Redesigning a minibinder against Neurexin-2

The target was the laminin G-like domain of mouse Neurexin-2: LEFGGGPGQWARYARWAGAASTGELSFSLRTNATRALLLYLDDGGDCDFLELLLVDGRLRLRFTLSCAEPATLQLDTPVADDRWHMVLLTRDARRTALAVDGEARAAEVRSKRREMQVASDLFVGGIPPDVRLSALTLSTVKYEPPFRGLLANLKLGERPPALLGSQGLRGAAADPLC

The starting minibinder was: NEERVQELLKELEELLEEAERNGGDSSLRRKFKRVHLKLIIELYKNKPGPFSDEDVWQMERAIRIYAQ

The two are predicted to dock like this:
């Protein structure tokens, strides 16, 4: 998929049930954007969320369960170099791990529950403007710009997720092989 | 990019030659594995795309091993 980064851009995939307890998510990206929203999911706007961002051209993941203080994973690998990078995101109860190229990091939240409540669809590259984020004062997702670049091979475990809808995505104009 | 690939290929060659002379021990196997993973990653970064299922699987396996 090609993401142009324009206002009102979003992609909506079927809910990632594995985010609650045990699951893996992988994809590849190619971008020169240094700040963007890559992935977002939550419990319907209550407390629990997971957000994957680009900050200063590097991956940042934040998440929480049970309204606990969010954990932050900040990777040091620059990925906004217009080359392909594969990202692996692993959920295991209170623990989340993120890997890109030769770097991996993990963190746990100190929550009462072991499982994240996951009620939203999986949002990629932007959030539809009518999605309610009002209770999520601990998330920064509403302030993040839409993703610009290429995103390929999104998988939840071994299967690609169902694309439920999208808006504002570009054709393959930036990649001559498409 | 091609220069980096050639450097990594040369390094792999040297490690194989050392293993023949001294026998492959766990230290040499770890060094070889690390250089091989770096090569897989570098090749992936330079591909024009689109990726085959085999390309994706190979890179995913490399990331899992390297992240351990």

All structures here were predicted, and every effect on binding was judged from those models rather than measured.

After Y66M, the first change, the binder was predicted to bind tighter. The starting design had no reliable placement on the target, whereas this candidate settled with Met66, in its third helix, against target Gly102. Glycine leaves the backbone exposed, and a flexible methionine may fit there more easily than an aromatic ring. This became the reference, the design to beat.

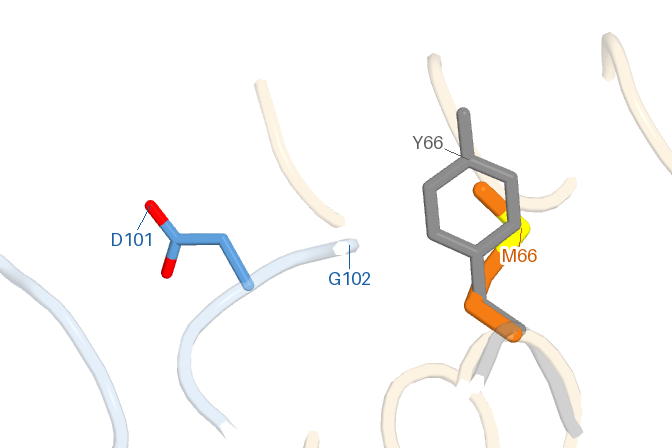
Y66M near target Asp101 and Gly102, with the old side chain in gray, the new one in orange and target residues in blue. Throughout, dashed lines are the polar contacts of just the one model drawn; the text counts only contacts that most of the models share.

Next came H36N+Y44N+E60L, probably tighter than the reference according to the model. In the binder's second helix, Asn36 gained a hydrogen bond to the backbone of target Asp101. Binder Tyr44 had touched target Ser28, Trp84 and Met86; Asn44 instead lay against Arg83 and Trp84, bonding to the latter's backbone. Binder Leu60 gave up the glutamate's salt bridge to target Lys155 but covered Ser26, Met86 and Leu88, a largely nonpolar patch that should suit leucine. The whole binder also shifted, so no single change could take the credit. All three were kept.

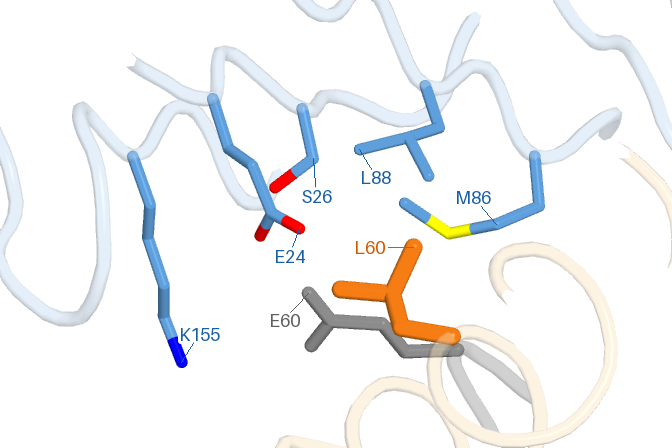
E60L among target Ser26, Met86, Leu88 and Lys155.

With L37F+F51Y in place, the binder was predicted to fall far short of the reference. Its Leu37 had rested on target Asp101 and Gly102, and its loop residue Phe51 on Ser28, Trp84, His85 and Met86. The candidate no longer docked convincingly and was dropped. Either the extra bulk at 37 or a hydroxyl forced into the packing at 51 could have been responsible.

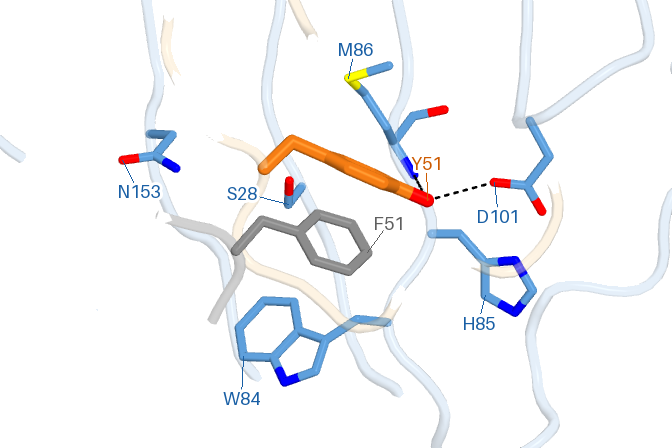
F51Y beside target Ser28, Trp84, His85 and Met86.

When E14R+R30Q+I40V+W57A was made, predicted binding was much poorer, and the reference stood. Of these binder residues, only Ile40 had touched the target consistently, at Asp101. The shorter valine lost that contact, and binder Leu37 came away from target Asp101 and Gly102. That made I40V the natural suspect, although the other changes could have acted indirectly.

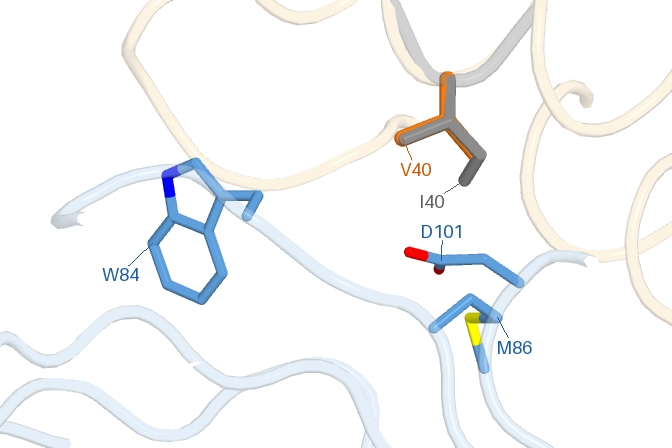
I40V near target Trp84, Met86 and Asp101.

After I41D, the binder was expected to hold more tightly. Its Ile41 had only grazed target Arg83, whereas Asp41 formed a salt bridge with it. An acidic side chain presumably suited the neighbourhood of that positive charge better than a hydrocarbon did. Asp41 was carried forward.

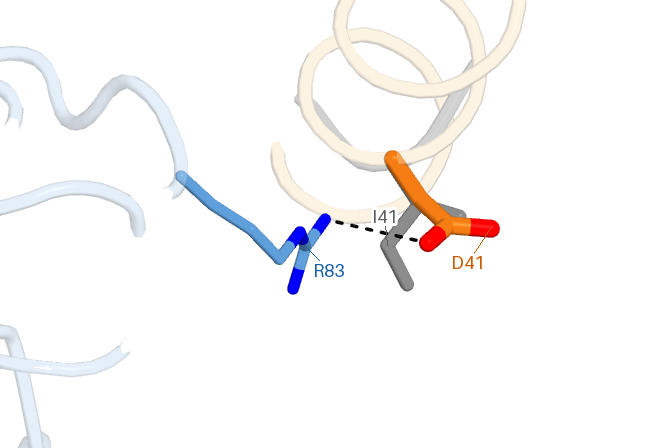
I41D beside target Arg83.

The candidate N44A+M66F was modelled as far looser than the reference and set aside. No dependable binding position emerged. Alanine removed the amide with which binder Asn44 had met the backbone of target Trp84, while phenylalanine put a rigid ring where binder Met66 had met target Gly102. The ring recalled the starting tyrosine, but either change might have unseated the binder.

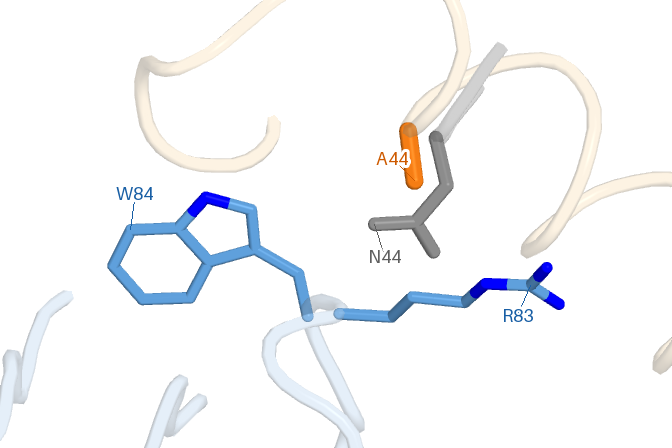
N44A beside target Arg83 and Trp84.

With G23P+W57A+I63L+A67I in place, the binder outperformed the reference in the prediction and replaced it. Binder Leu63 kept the isoleucine's contacts with target Met86 and Leu88 and added Ala99 and Asp101. Binder Ala67 had scarcely reached target Ala104; Ile67 lay across Leu88, Ala97 and Ala99, with a backbone hydrogen bond to Arg95. Fuller coverage of these nonpolar strand residues probably outweighed the loss of a backbone bond from binder Gly49 to target Trp84. Binder positions 23 and 57 made no lasting contact, leaving their contribution unknown.

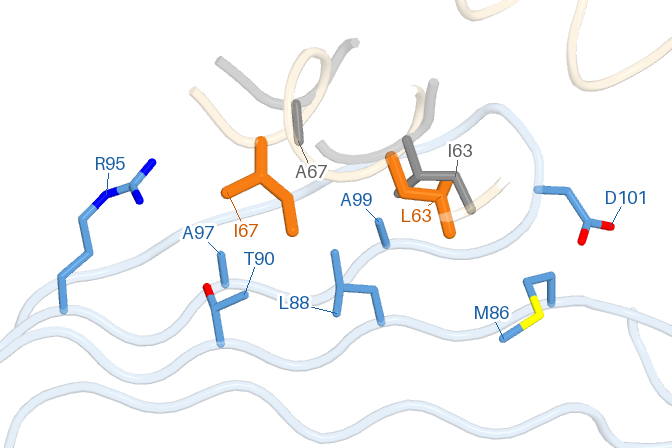
I63L+A67I against target Met86, Leu88, Arg95, Ala97 and Ala99.

When N36H+L60E restored two starting residues, computed binding became much poorer, so neither was kept. Binder His36 still bonded to the backbone of target Asp101, which pointed suspicion at position 60. There, glutamate regained the salt bridge to target Lys155 and hydrogen-bonded to Ser26, but lost Leu88. The polar contacts may not have repaid the cost of placing a charge on a mostly nonpolar patch.

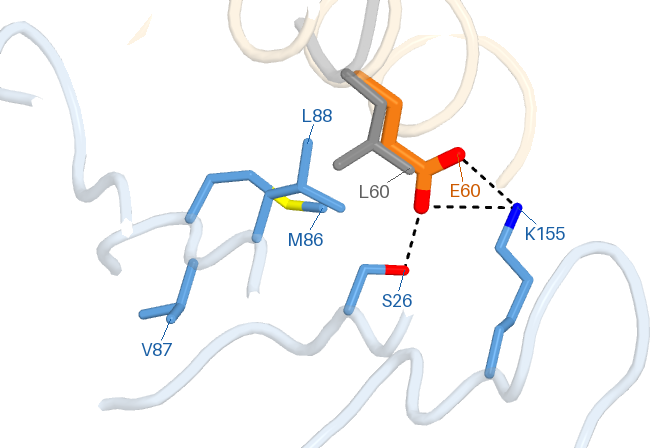
L60E among target Ser26, Met86, Leu88 and Lys155.

After K10A+D25S+K38E+D41E, the binder was predicted to bind about as before, and the reference was unchanged. The first three positions had no regular partner on the target. Binder Glu41 only brushed target Arg83, losing the salt bridge, while binder Gly49 recovered its bond to target Trp84. Perhaps these effects cancelled, or a nearby negative charge was enough without a direct bridge.

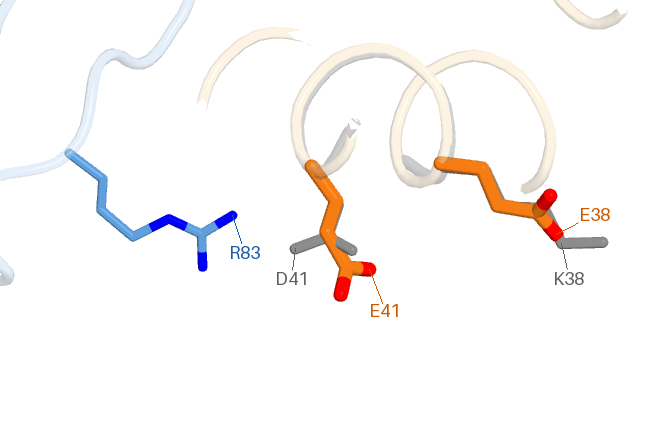
D41E+K38E, shown with target Arg83.

The set I40L+L60P+R64M+I67V came out far looser in the prediction and was discarded. Binder Leu40 still touched target Asp101, but Pro60 and Val67 both lost target Leu88, and Met64 gave up the arginine's salt bridges to target Glu24 and Glu158. Binder Phe51 and Val56 also slipped off target Met86. Proline within a helix breaks its backbone hydrogen bonding, so distortion may have compounded the lost packing and charge pairing.

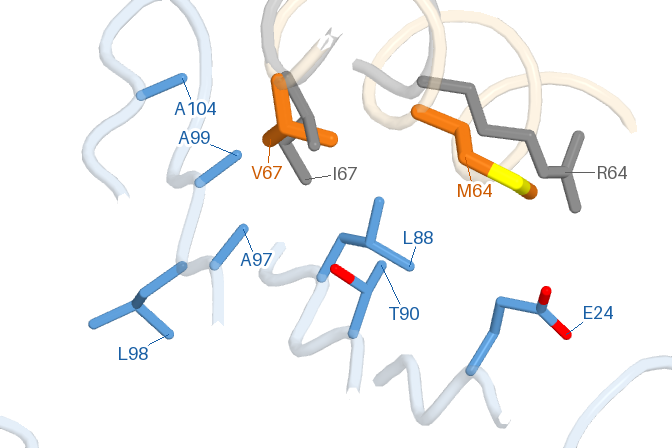
I67V+R64M near target Glu24, Leu88, Ala97 and Ala104.

With I40Q+F51I in place, the binder was expected to underperform the reference badly, and the pair went no further. Binder Gln40 stayed on target Asp101 and added a bond to the Trp84 backbone. Binder Ile51 kept its backbone bond to target Asn153 but lost all the ring's packing against Ser28, Trp84, His85 and Met86. The likeliest reading was that a branched side chain could not replace that broad aromatic face.

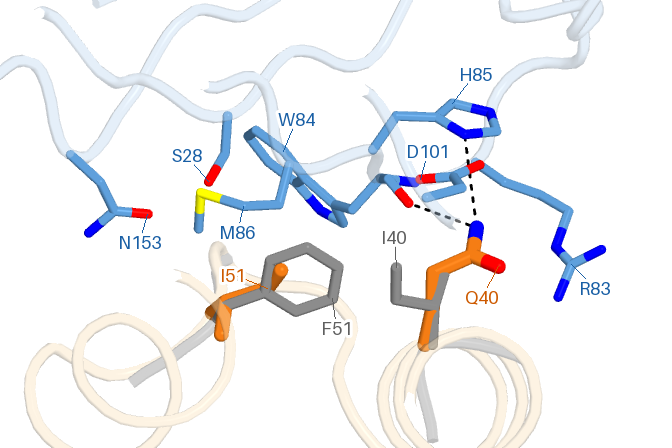
F51I+I40Q among target Ser28, Trp84, His85, Met86 and Asp101.

When E14R+K33A was made, predicted binding improved, and both changes entered the reference. Binder Arg14 made no persistent contact, and Ala33 touched target Gly102 as the lysine had, while binder Met66 picked up target Glu103 and Ala104. A small, helix-favoring alanine may have allowed a closer fit, though it was not tested alone.

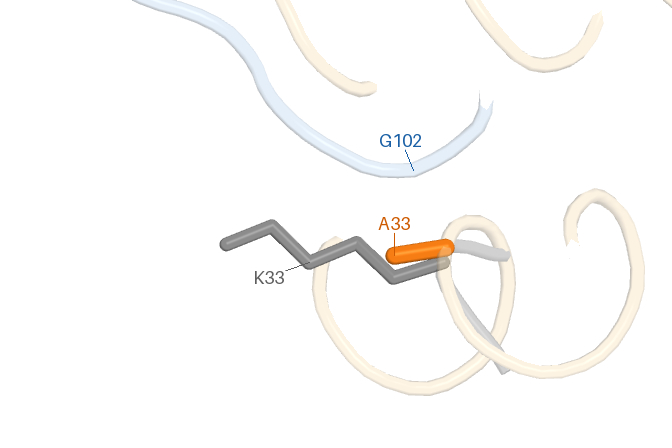
K33A beside target Gly102.

After N44W+G49V+P50I, the binder was predicted to bind far more loosely, and the reference remained. All three original residues had engaged target Trp84, with binder Pro50 also touching target Ala152; now the model could not place the binder with confidence. Tryptophan may have crowded the site, and replacing glycine and proline, with their distinctive backbone preferences, may have reshaped the loop.

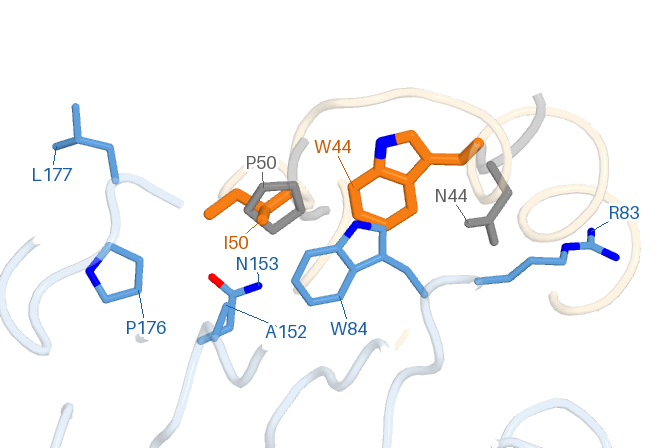
P50I+N44W near target Arg83, Trp84 and Ala152.

Then came A33N+D41W+G49V, modelled as much looser than the reference and rejected. Binder Trp41 traded the salt bridge with target Arg83 for contacts with Trp84 and Asp101. Meanwhile binder Asn33 and Leu37 lost target Gly102, and binder Asn36 and Ile40 lost target Asp101, as though the larger side chains had levered the second helix away. Binder Val49 retained the backbone bond to target Trp84.

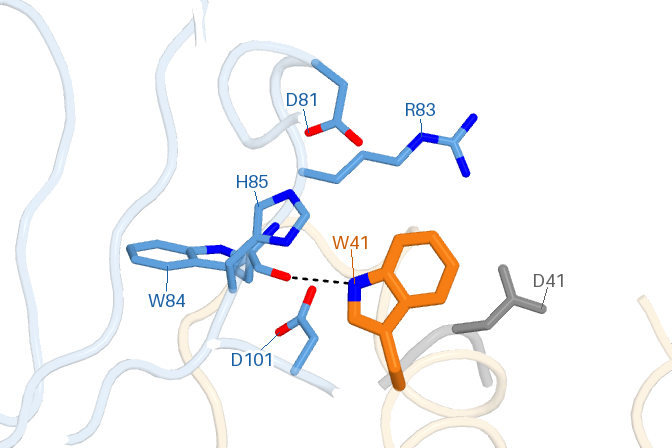
D41W among target Arg83, Trp84 and Asp101.

With F32V+E42Q in place, the binder was predicted to outperform the reference, and both changes were kept. Neither position touched the target steadily, before or after. Elsewhere, binder Pro48 gained backbone bonds to target Arg30 and Trp84, and binder Leu63 reached target Val87. Against that, binder Leu37 left target Asp101 and Gly102, and binder Arg64 lost its bridge to target Glu158. The effect seemed indirect, and the contacts did not explain it.

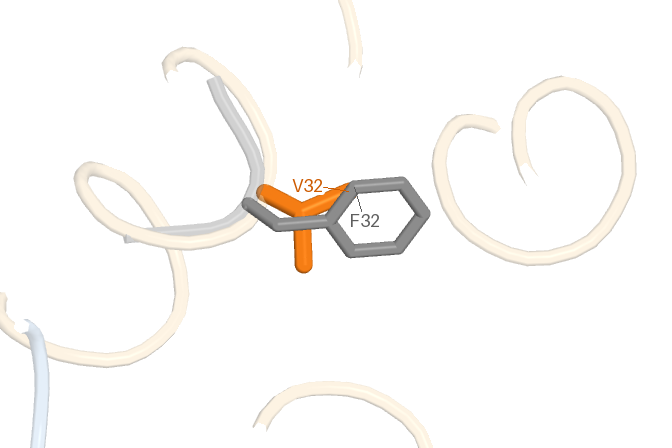
F32V, with no target residue close enough to be drawn.

That candidate was the best overall, with predicted binding far better than the start. It carried E14R+G23P+F32V+K33A+H36N+I41D+E42Q+Y44N+W57A+E60L+I63L+Y66M+A67I, giving this sequence: NEERVQELLKELERLLEEAERNPGDSSLRRKVARVNLKLIDQLNKNKPGPFSDEDVAQMLRALRIMIQ

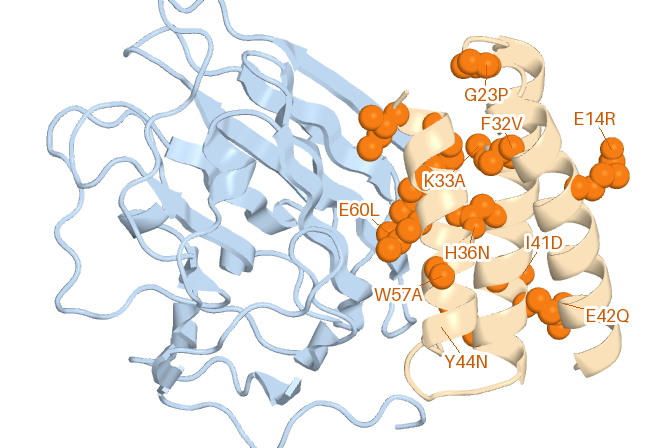
The final complex, with the target in pale blue, the binder in pale orange and side chains that differ from the start as orange spheres.

Taken together, the predictions favored a nonpolar helix face over target Met86, Leu88, Ala97 and Ala99, supplied by binder Leu60, Leu63 and Ile67 with support from Val56 and Met59. At its edges, binder Arg64 paired with target Glu24, and a flexible Met66 lay on target Gly102. Around target Trp84, they favored the binder's Phe51 ring, the Pro48, Gly49 and Pro50 loop, and a compact amide at 44. Along the second helix, the preferred designs had an acid at 41 near target Arg83, Asn36 and Ile40 against target Asp101, and a small residue at 33 beside target Gly102.

The predictions argued against charge or proline at binder position 60, aromatic bulk at 37, 41, 44 or 66, shortening Ile40 or Asn44, and replacing Phe51. Most of those warnings came from changes made in groups, so they remained inferences about the individual positions.